# Recognizing a glutamate-bearing helix of RelE/StbE with an antibody Fv

A glutamate sits midway along a helix of the Pasteurellaceae mRNA interferase RelE/StbE, with arginines beside it and hydrophobic side chains nearby. This surface is the site addressed by an antibody Fv.

Target sequence: MTYSLVLSSTFTKMFKRIDIRQGERILAFLLDNIDGCEDPRAHGKQLKGELRDKWSYRIGDYRVLASIDDGVVTVTATEVDHRKQVYKRR

Starting design: VH: EVQLVESGGGLVQPGGSLRLSCAASGFTVLRASMHWVRQAPGKGLEWVGLIILLLGVTIYDPKFQDRATISADNSKNTAYLQMNSLRAEDTAVYYCARLTSTGTLYWGQGTLVTVSS VL: DIQMTQSPSSLSASVGDRVTITCRASRDISNDLNWYQQKPGKAPKVLIYYANYLAEGVPSRFSGSGSGTDYTLTISSLQPEDFATYYCLQMDSLLSTFGQGTKVEIK

The predicted pose of the binder on its target:
Amino acid sequence: MTYSLVLSSTFTKMFKRIDIRQGERILAFLLDNIDGCEDPRAHGKQLKGELRDKWSYRIGDYRVLASIDDGVVTVTATEVDHRKQVYKRR
Amino acid sequence: EVQLVESGGGLVQPGGSLRLSCAASGFTVLRASMHWVRQAPGKGLEWVGLIILLLGVTIYDPKFQDRATISADNSKNTAYLQMNSLRAEDTAVYYCARLTSTGTLYWGQGTLVTVSS
Amino acid sequence: DIQMTQSPSSLSASVGDRVTITCRASRDISNDLNWYQQKPGKAPKVLIYYANYLAEGVPSRFSGSGSGTDYTLTISSLQPEDFATYYCLQMDSLLSTFGQGTKVEIK
């Protein structure tokens, strides 16, 4: 059982504002570790509070937020932003 | 099982053009940073450029800017290098490569282009 | 545009020798430097990334060091399979550039 990676429109909009060199490395992380993986939770941390249905992956100074849906075996990357921007309540 | 297979090399006359293909498997070209590097016989490695199809970005070493076009077709999971106005000094093995999560290049085996009369 | 000056261009060594190869960047590249090994007729293979991290599967006799503009690849005890050409690559700039290469030959 392997998970497919999906990138949301929100992720894509945020991603286009990221430095190109850093964006290359974020994409490489997602391709190497998340797309086609057997355990998407092994690479990240579950968020707390109102965001507890989300997972966070760290790549250098950046983080990627994602939803994991075991029913359709999909990881949806929903947001990407610089790590110094502290996790925000939504 | 990541694989990169370059093709389209061969003998080309001076002034001609070529289009090299880099067929990828084990990942999607749409979401990758794909690089081209060449090496003339007995010479060092030379970076040509990159494409990130998801961002619509191509970057070239200025040496090649006027003669090279890097493109990709996600429906075929393939990246391309088009070179025009070829000269003898363009004789080289051309490699494609994918950027990895450690910031290193993962290379194909290369395709030889010979520019000779 | 970052120029990478690699030295020496070639060297002769015997099995068991300690070998050092250097790359100098025209400006500070913040350790964003990789080392590659290439054997004749084959594609390059990564040895070291981010100046001093050993790539997976690479023998511990290989090591990288340096910072700023000056970087070194060391082979502590040269083995027969290490006779090859070695290249540095900086990726601090989007215009990535290779050093000229160092050919390590049997003495």

The structures and binding effects described here all come from prediction, and none has been measured. The prefixes H: and L: mark the antibody's heavy and light chains, each numbered sequentially, while unprefixed residues, such as that central Glu24, belong to the target. Each step alters the template, meaning the best design so far.

## Valine in place of H:Arg98, asparagine in place of H:Leu99

In CDR-H3, H:Arg98 forms a salt bridge with Asp32 and H:Leu99 rests against Glu24. Checked in silico, the valine and asparagine pair looks like a severe downgrade. No reliable binding pose emerges. Losing a charge pair and a packing side chain together may be responsible, but their shares cannot be separated.

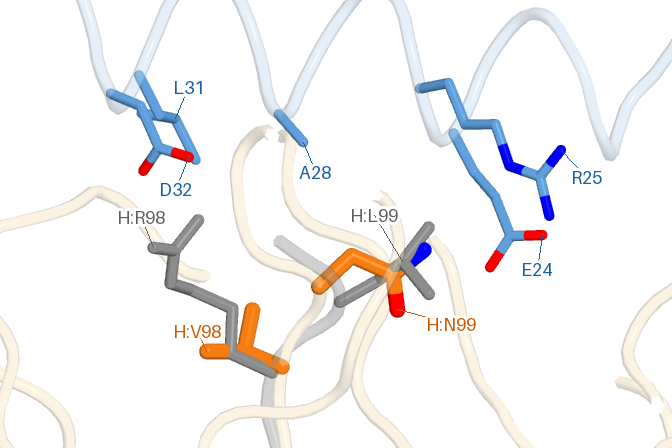
Valine and asparagine in place of H:Arg98 and H:Leu99, overlaid on the template's pose near Glu24 and Asp32, with old side chains gray, new ones orange and target residues blue. Each close-up shows one of several predicted models, with close polar atoms joined by dashes; only those that persist from model to model count as bonds in the text.

## Glycine in place of L:Leu94

L:Leu94, in CDR-L3, lies against Ile20 and Arg21 and hydrogen-bonds to Arg21 through its backbone. With glycine here, the predicted interaction is undermined. The backbone bond survives, but the packing disappears. New heavy-chain contacts with Leu5, Leu7 and Ile20 apparently cannot replace the leucine's nonpolar cover.

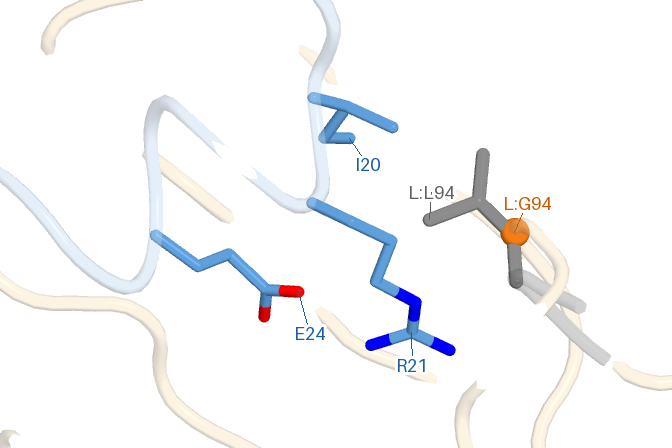
Glycine in place of L:Leu94, with Ile20, Arg21 and Glu24.

## Lysine in place of H:Arg31

H:Arg31, in CDR-H1, hydrogen-bonds to the Leu5 backbone, touches Leu31 and pairs with Asp35. Lysine at this position: a better predicted binder, and the new template.

Lysine keeps these interactions and also packs against Leu5. Elsewhere, H:Leu54 reaches Leu7 and H:Ser101 loses Ala28. The smaller charged tip probably fits more easily beside the target's strand while still satisfying Asp35.

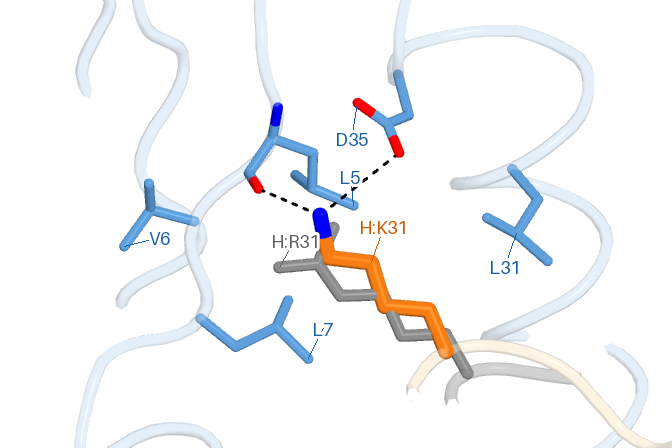
Lysine in place of H:Arg31, with Leu5, Leu7, Leu31 and Asp35.

## Threonine in place of H:Leu54, isoleucine in place of H:Arg98

H:Leu54, in CDR-H2, meets a hydrophobic patch of Leu7, Phe15 and Leu27, while H:Arg98 pairs with Asp32. Per the model, binding after these mutations moves sharply downward from the template.

The shorter threonine reaches only Phe15, isoleucine finds no lasting partner, and H:Lys31 slips off Leu31. Either the thinner hydrophobic contact or the missing salt bridge could account for much of the loss.

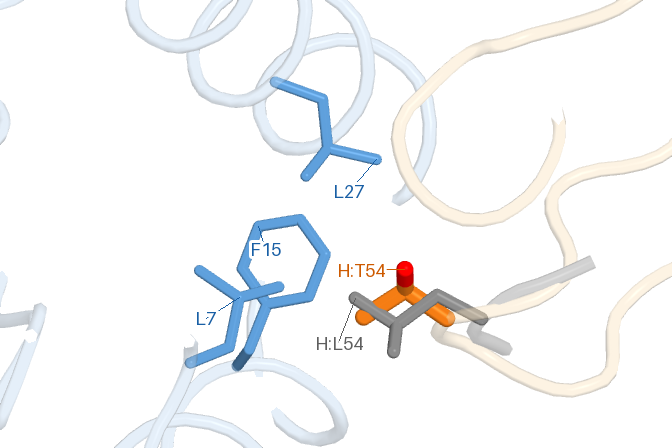
Threonine in place of H:Leu54, with Leu7, Phe15 and Leu27.

## Glycine in place of H:Ser101

H:Ser101, in CDR-H3, packs against Asp32 and hydrogen-bonds to it through both backbone and side chain. Checked in silico, glycine looks like a wash, and the template stays. Only the backbone bond remains, which suggests that the hydroxyl contributes little, perhaps because water serves Asp32 equally well.

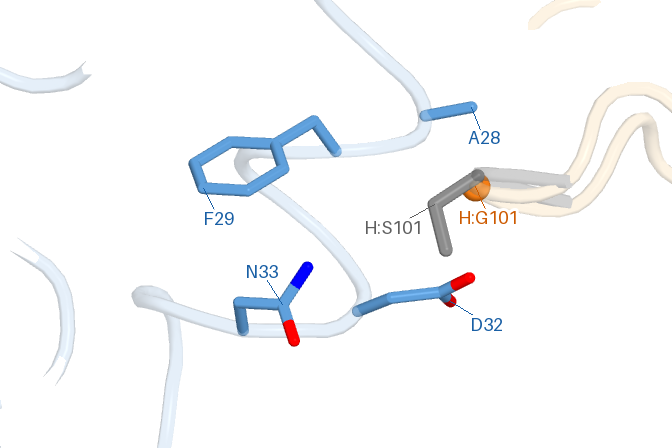
Glycine in place of H:Ser101, with Ala28, Phe29, Asp32 and Asn33.

## Asparagine in place of H:His35, glutamate in place of L:Asp32

H:His35 hydrogen-bonds to Glu24, and L:Asp32, in CDR-L1, forms a salt bridge with Arg25. Owing to the two mutations, the modelled interaction is weakened.

Glutamate preserves the bridge and H:Ser101 regains Ala28, but asparagine makes no stable contact. Depriving Glu24 of a partner is the likelier cost, although neither mutation is tested alone.

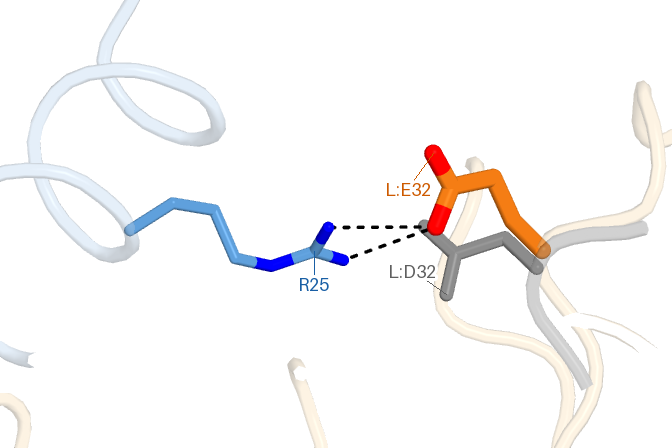
Glutamate in place of L:Asp32, with Arg25.

## Arginine in place of H:Ser33, tyrosine in place of H:Leu55

H:Ser33, in CDR-H1, sits against Glu24 and hydrogen-bonds to it. H:Leu55, in CDR-H2, touches Phe15 and Lys16. Arginine and tyrosine together: a far worse predicted binder.

The complex has no dependable pose. Arginine complements Glu24 in charge, but may be too large for a space that serine fills, and the tyrosine could add to the crowding.

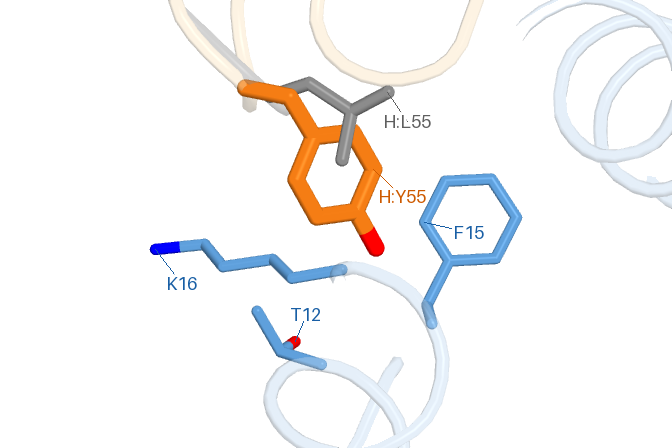
Tyrosine in place of H:Leu55, overlaid on the template's pose near Thr12, Phe15 and Lys16.

## Serine in place of H:Thr28, alanine in place of H:Ser101

H:Thr28, in CDR-H1, only grazes Leu31, while H:Ser101 still bonds to and packs against Asp32. Per the model, binding after this pair moves upward, and the variant becomes the template.

H:Ser28 remains marginal. H:Ala101 keeps the backbone bond and, unlike glycine, the packing. A methyl group may offer that contact without the cost of stripping water from a hydroxyl, but the gain belongs to the pair.

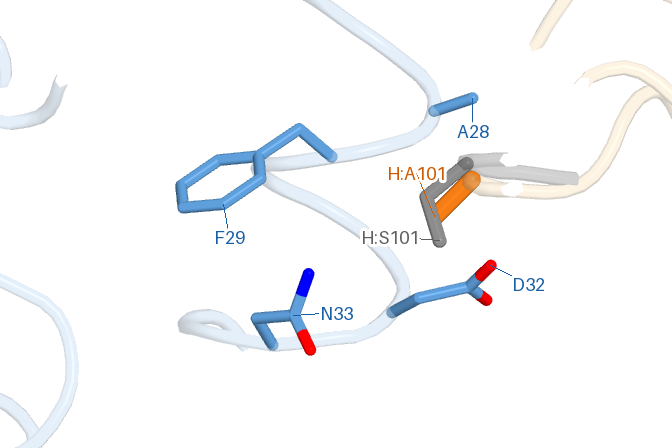
Alanine in place of H:Ser101, with Ala28, Phe29, Asp32 and Asn33.

## Arginine in place of H:Lys31, phenylalanine in place of H:Leu55

H:Lys31 engages Leu5, Leu31 and Asp35, and H:Leu55 lies against Phe15 and Lys16. Checked in silico, arginine with phenylalanine looks like a downgrade.

The ring extends its contacts to Ile20 and Gly23, but arginine keeps only the bond to the Leu5 backbone, and H:Leu54 loses Leu7. Reversing the earlier lysine mutation could explain the decline, so phenylalanine's own effect is uncertain.

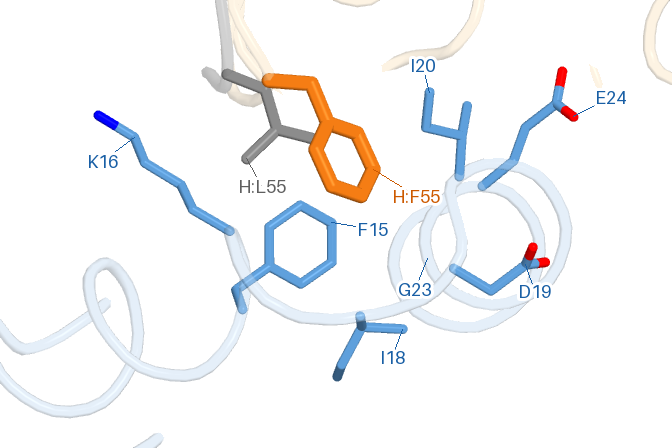
Phenylalanine in place of H:Leu55, with Phe15, Lys16, Ile20 and Gly23.

## Tyrosine in place of H:Arg98, phenylalanine in place of L:Met91

H:Arg98 touches Leu31 besides pairing with Asp32. L:Met91, in CDR-L3, packs against Arg21 and makes backbone hydrogen bonds to Arg21 and Arg25. With both aromatic residues installed, the predicted interaction is badly undermined.

Tyrosine retains Leu31 but cannot form the salt bridge, phenylalanine merely brushes Arg21, and H:Lys31 loses Leu31. Polar anchors thus vanish on both chains, which probably explains the size of the drop.

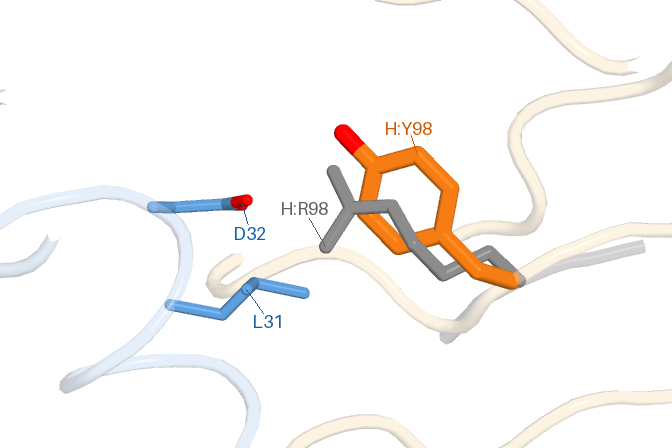
Tyrosine in place of H:Arg98, with Leu31 and Asp32.

## Tyrosine in place of H:Leu50

H:Leu50, in CDR-H2, has only slight contact with Glu24. Tyrosine here: a worse predicted binder.

The ring packs against Glu24 and L:Tyr50 gains a hydrogen bond to Arg25, but L:Leu94 no longer packs against Arg21. Added bulk at the center may disturb the neighboring fit by more than the new contacts repay.

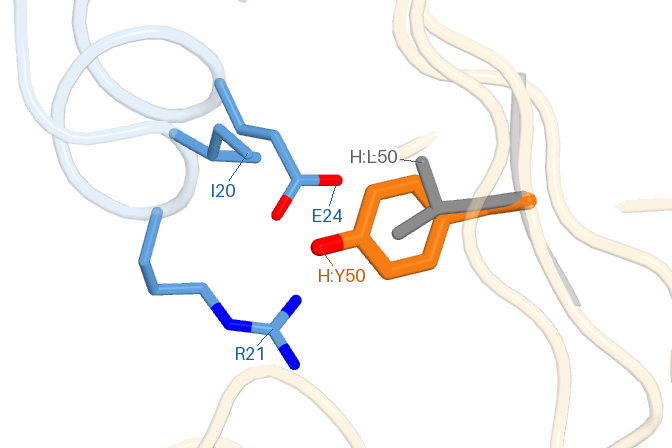
Tyrosine in place of H:Leu50, with Ile20, Arg21 and Glu24.

## Lysine in place of H:Leu55

H:Leu55 offers only nonpolar contact to Phe15 and Lys16. Per the model, binding after the change to lysine moves upward, giving a new template.

Lysine packs against Phe15 and Ile20 and hydrogen-bonds to the backbone of Lys16 and Ile18, although H:Leu54 loses Leu27. A helix ends here, and helix ends commonly leave carbonyl oxygens unpaired. The amino group plausibly caps these while the hydrocarbon stem does a leucine's work.

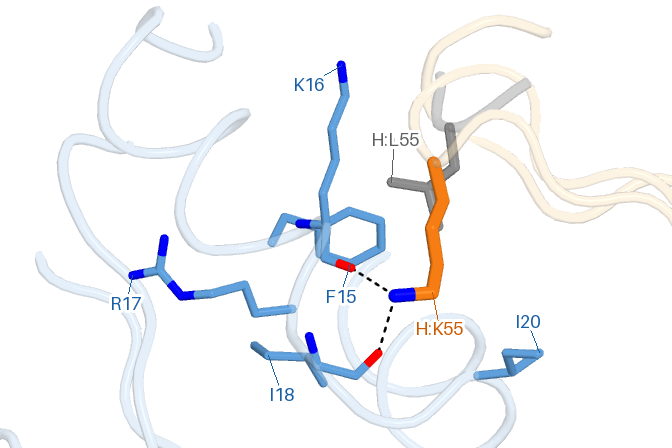
Lysine in place of H:Leu55, with Phe15, Lys16, Ile18 and Ile20.

## Serine in place of L:Asn52

L:Asn52, in CDR-L2, has no persistent contact with the target. Checked in silico, serine looks neutral and is not carried forward. It makes no contact either, as expected of a position outside the interface.

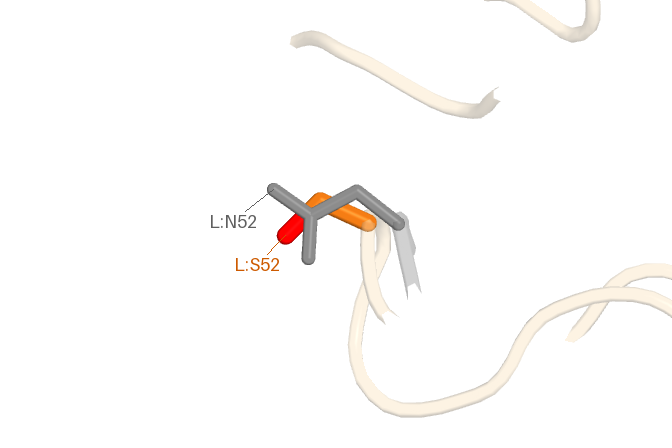
Serine in place of L:Asn52, with no target residue close enough to draw.

## Tryptophan in place of H:Lys55, leucine in place of H:Ile59

H:Lys55 touches Phe15 and Ile20 and bonds to the Lys16 and Ile18 backbone. H:Ile59, also in CDR-H2, skims Ile20. As a result of these mutations, the computed interaction is greatly weakened.

Tryptophan spreads from Phe15 across Asp19 to Gly23, keeping the bond to Lys16 but not to Ile18. H:Leu59 loses touch with the target, and H:Leu54 recovers Leu27. Broad contact may be a poor substitute for a charged cap, though the leucine could share the blame.

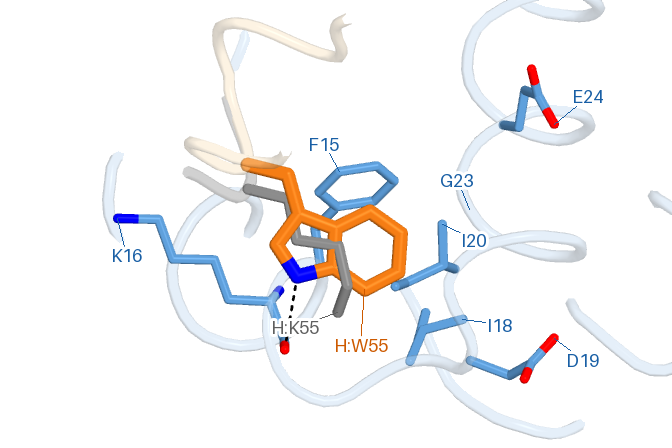
Tryptophan in place of H:Lys55, with Phe15, Lys16, Ile18, Asp19, Ile20 and Gly23.

## Tyrosine in place of L:Asp92

L:Asp92 lies in CDR-L3 but does not steadily engage the target. Tyrosine here: essentially no change in predicted binding, so the template stands. The ring only brushes Arg21, presumably too lightly to matter.

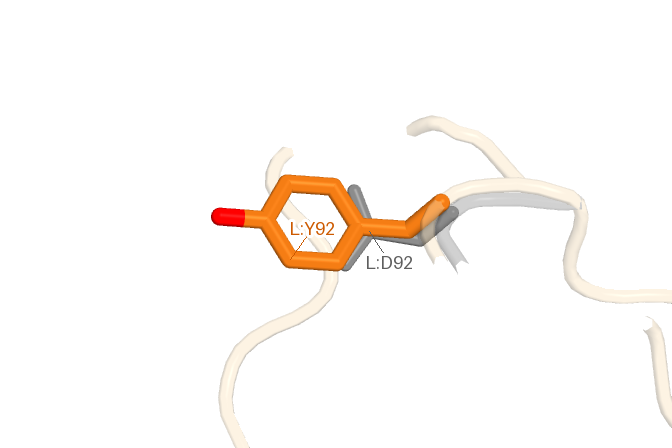
Tyrosine in place of L:Asp92, with no target residue near enough to show.

## Aspartate in place of L:Asn31, tyrosine in place of L:Asp92

Neither L:Asn31, in CDR-L1, nor L:Asp92 holds a contact with the target. Per the model, binding after both mutations moves neither up nor down, and the template is retained. Both new side chains stay clear of the target, so relocating the negative charge seems to accomplish little.

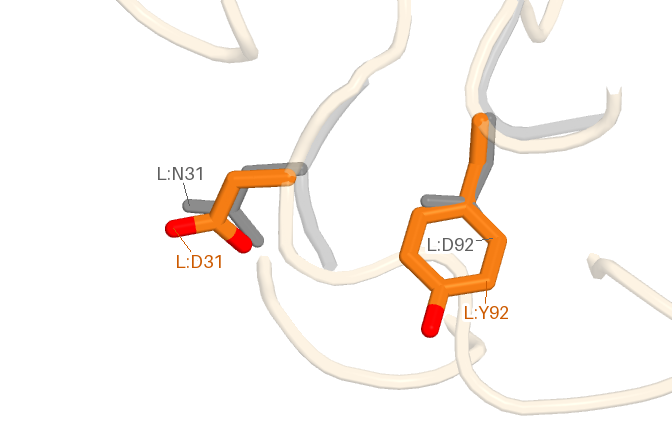
Aspartate in place of L:Asn31 and tyrosine in place of L:Asp92, with no target residue in drawing range.

## Aspartate in place of H:Leu99

H:Leu99 rests against Glu24. Checked in silico, aspartate looks like a major downgrade. Its carboxylate sits close to that of Glu24, so repulsion probably compounds the loss of nonpolar packing.

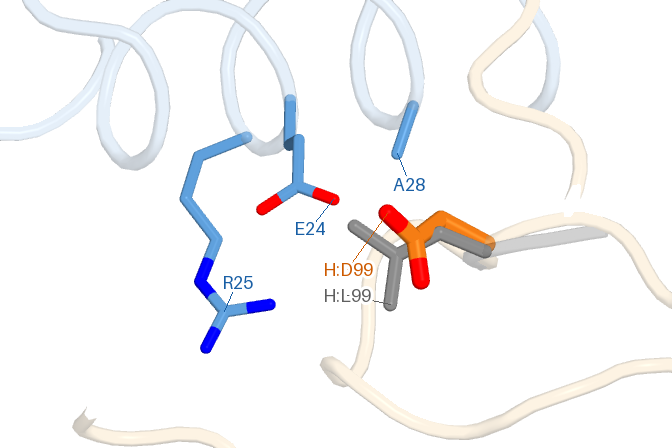
Aspartate in place of H:Leu99, with Glu24, Arg25 and Ala28.

## What the target asks of a binder

The best design carries H:Ser28, H:Lys31, H:Lys55 and H:Ala101. It has a confidently modelled interface and is predicted to bind far better than the starting design.

Final design: VH: EVQLVESGGGLVQPGGSLRLSCAASGFSVLKASMHWVRQAPGKGLEWVGLIILLKGVTIYDPKFQDRATISADNSKNTAYLQMNSLRAEDTAVYYCARLTATGTLYWGQGTLVTVSS VL: DIQMTQSPSSLSASVGDRVTITCRASRDISNDLNWYQQKPGKAPKVLIYYANYLAEGVPSRFSGSGSGTDYTLTISSLQPEDFATYYCLQMDSLLSTFGQGTKVEIK

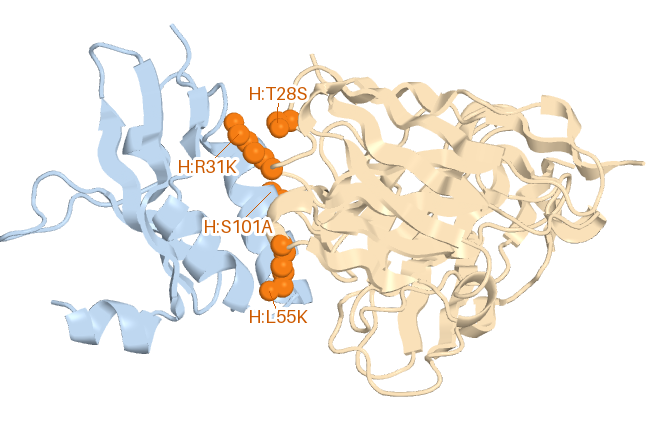
The final complex, with the target pale blue, the binder pale orange and side chains that differ from the start as orange spheres.

At the center, the predictions favor giving Glu24 compact hydrogen-bonding partners, H:Ser33 and H:His35, and nonpolar cover from H:Leu99. They favor keeping H:Arg98 opposite Asp32: every variant lacking it fares far worse, although each carries another mutation. Beside it, H:Ala101 supplies a backbone bond and packing with no apparent need for a hydroxyl.

On the light chain, an acidic L:Asp32 answers Arg25, while the CDR-L3 backbone holds Arg21 and L:Leu94 covers it and Ile20. Toward the edges, H:Leu54 meets the hydrophobic patch around Phe15, and lysine is preferred at H:31 and H:55, where a slender, charged side chain can both pack and reach the target's backbone.

The predictions argue against negative charge or extra bulk beside Glu24 and against removing the side chain of L:Leu94, and they give no support to aromatic rings at H:55. The mutations tried at L:31, L:52 and L:92 matter little. Overall, they favor side chains matched to the local chemistry over those that simply touch more surface.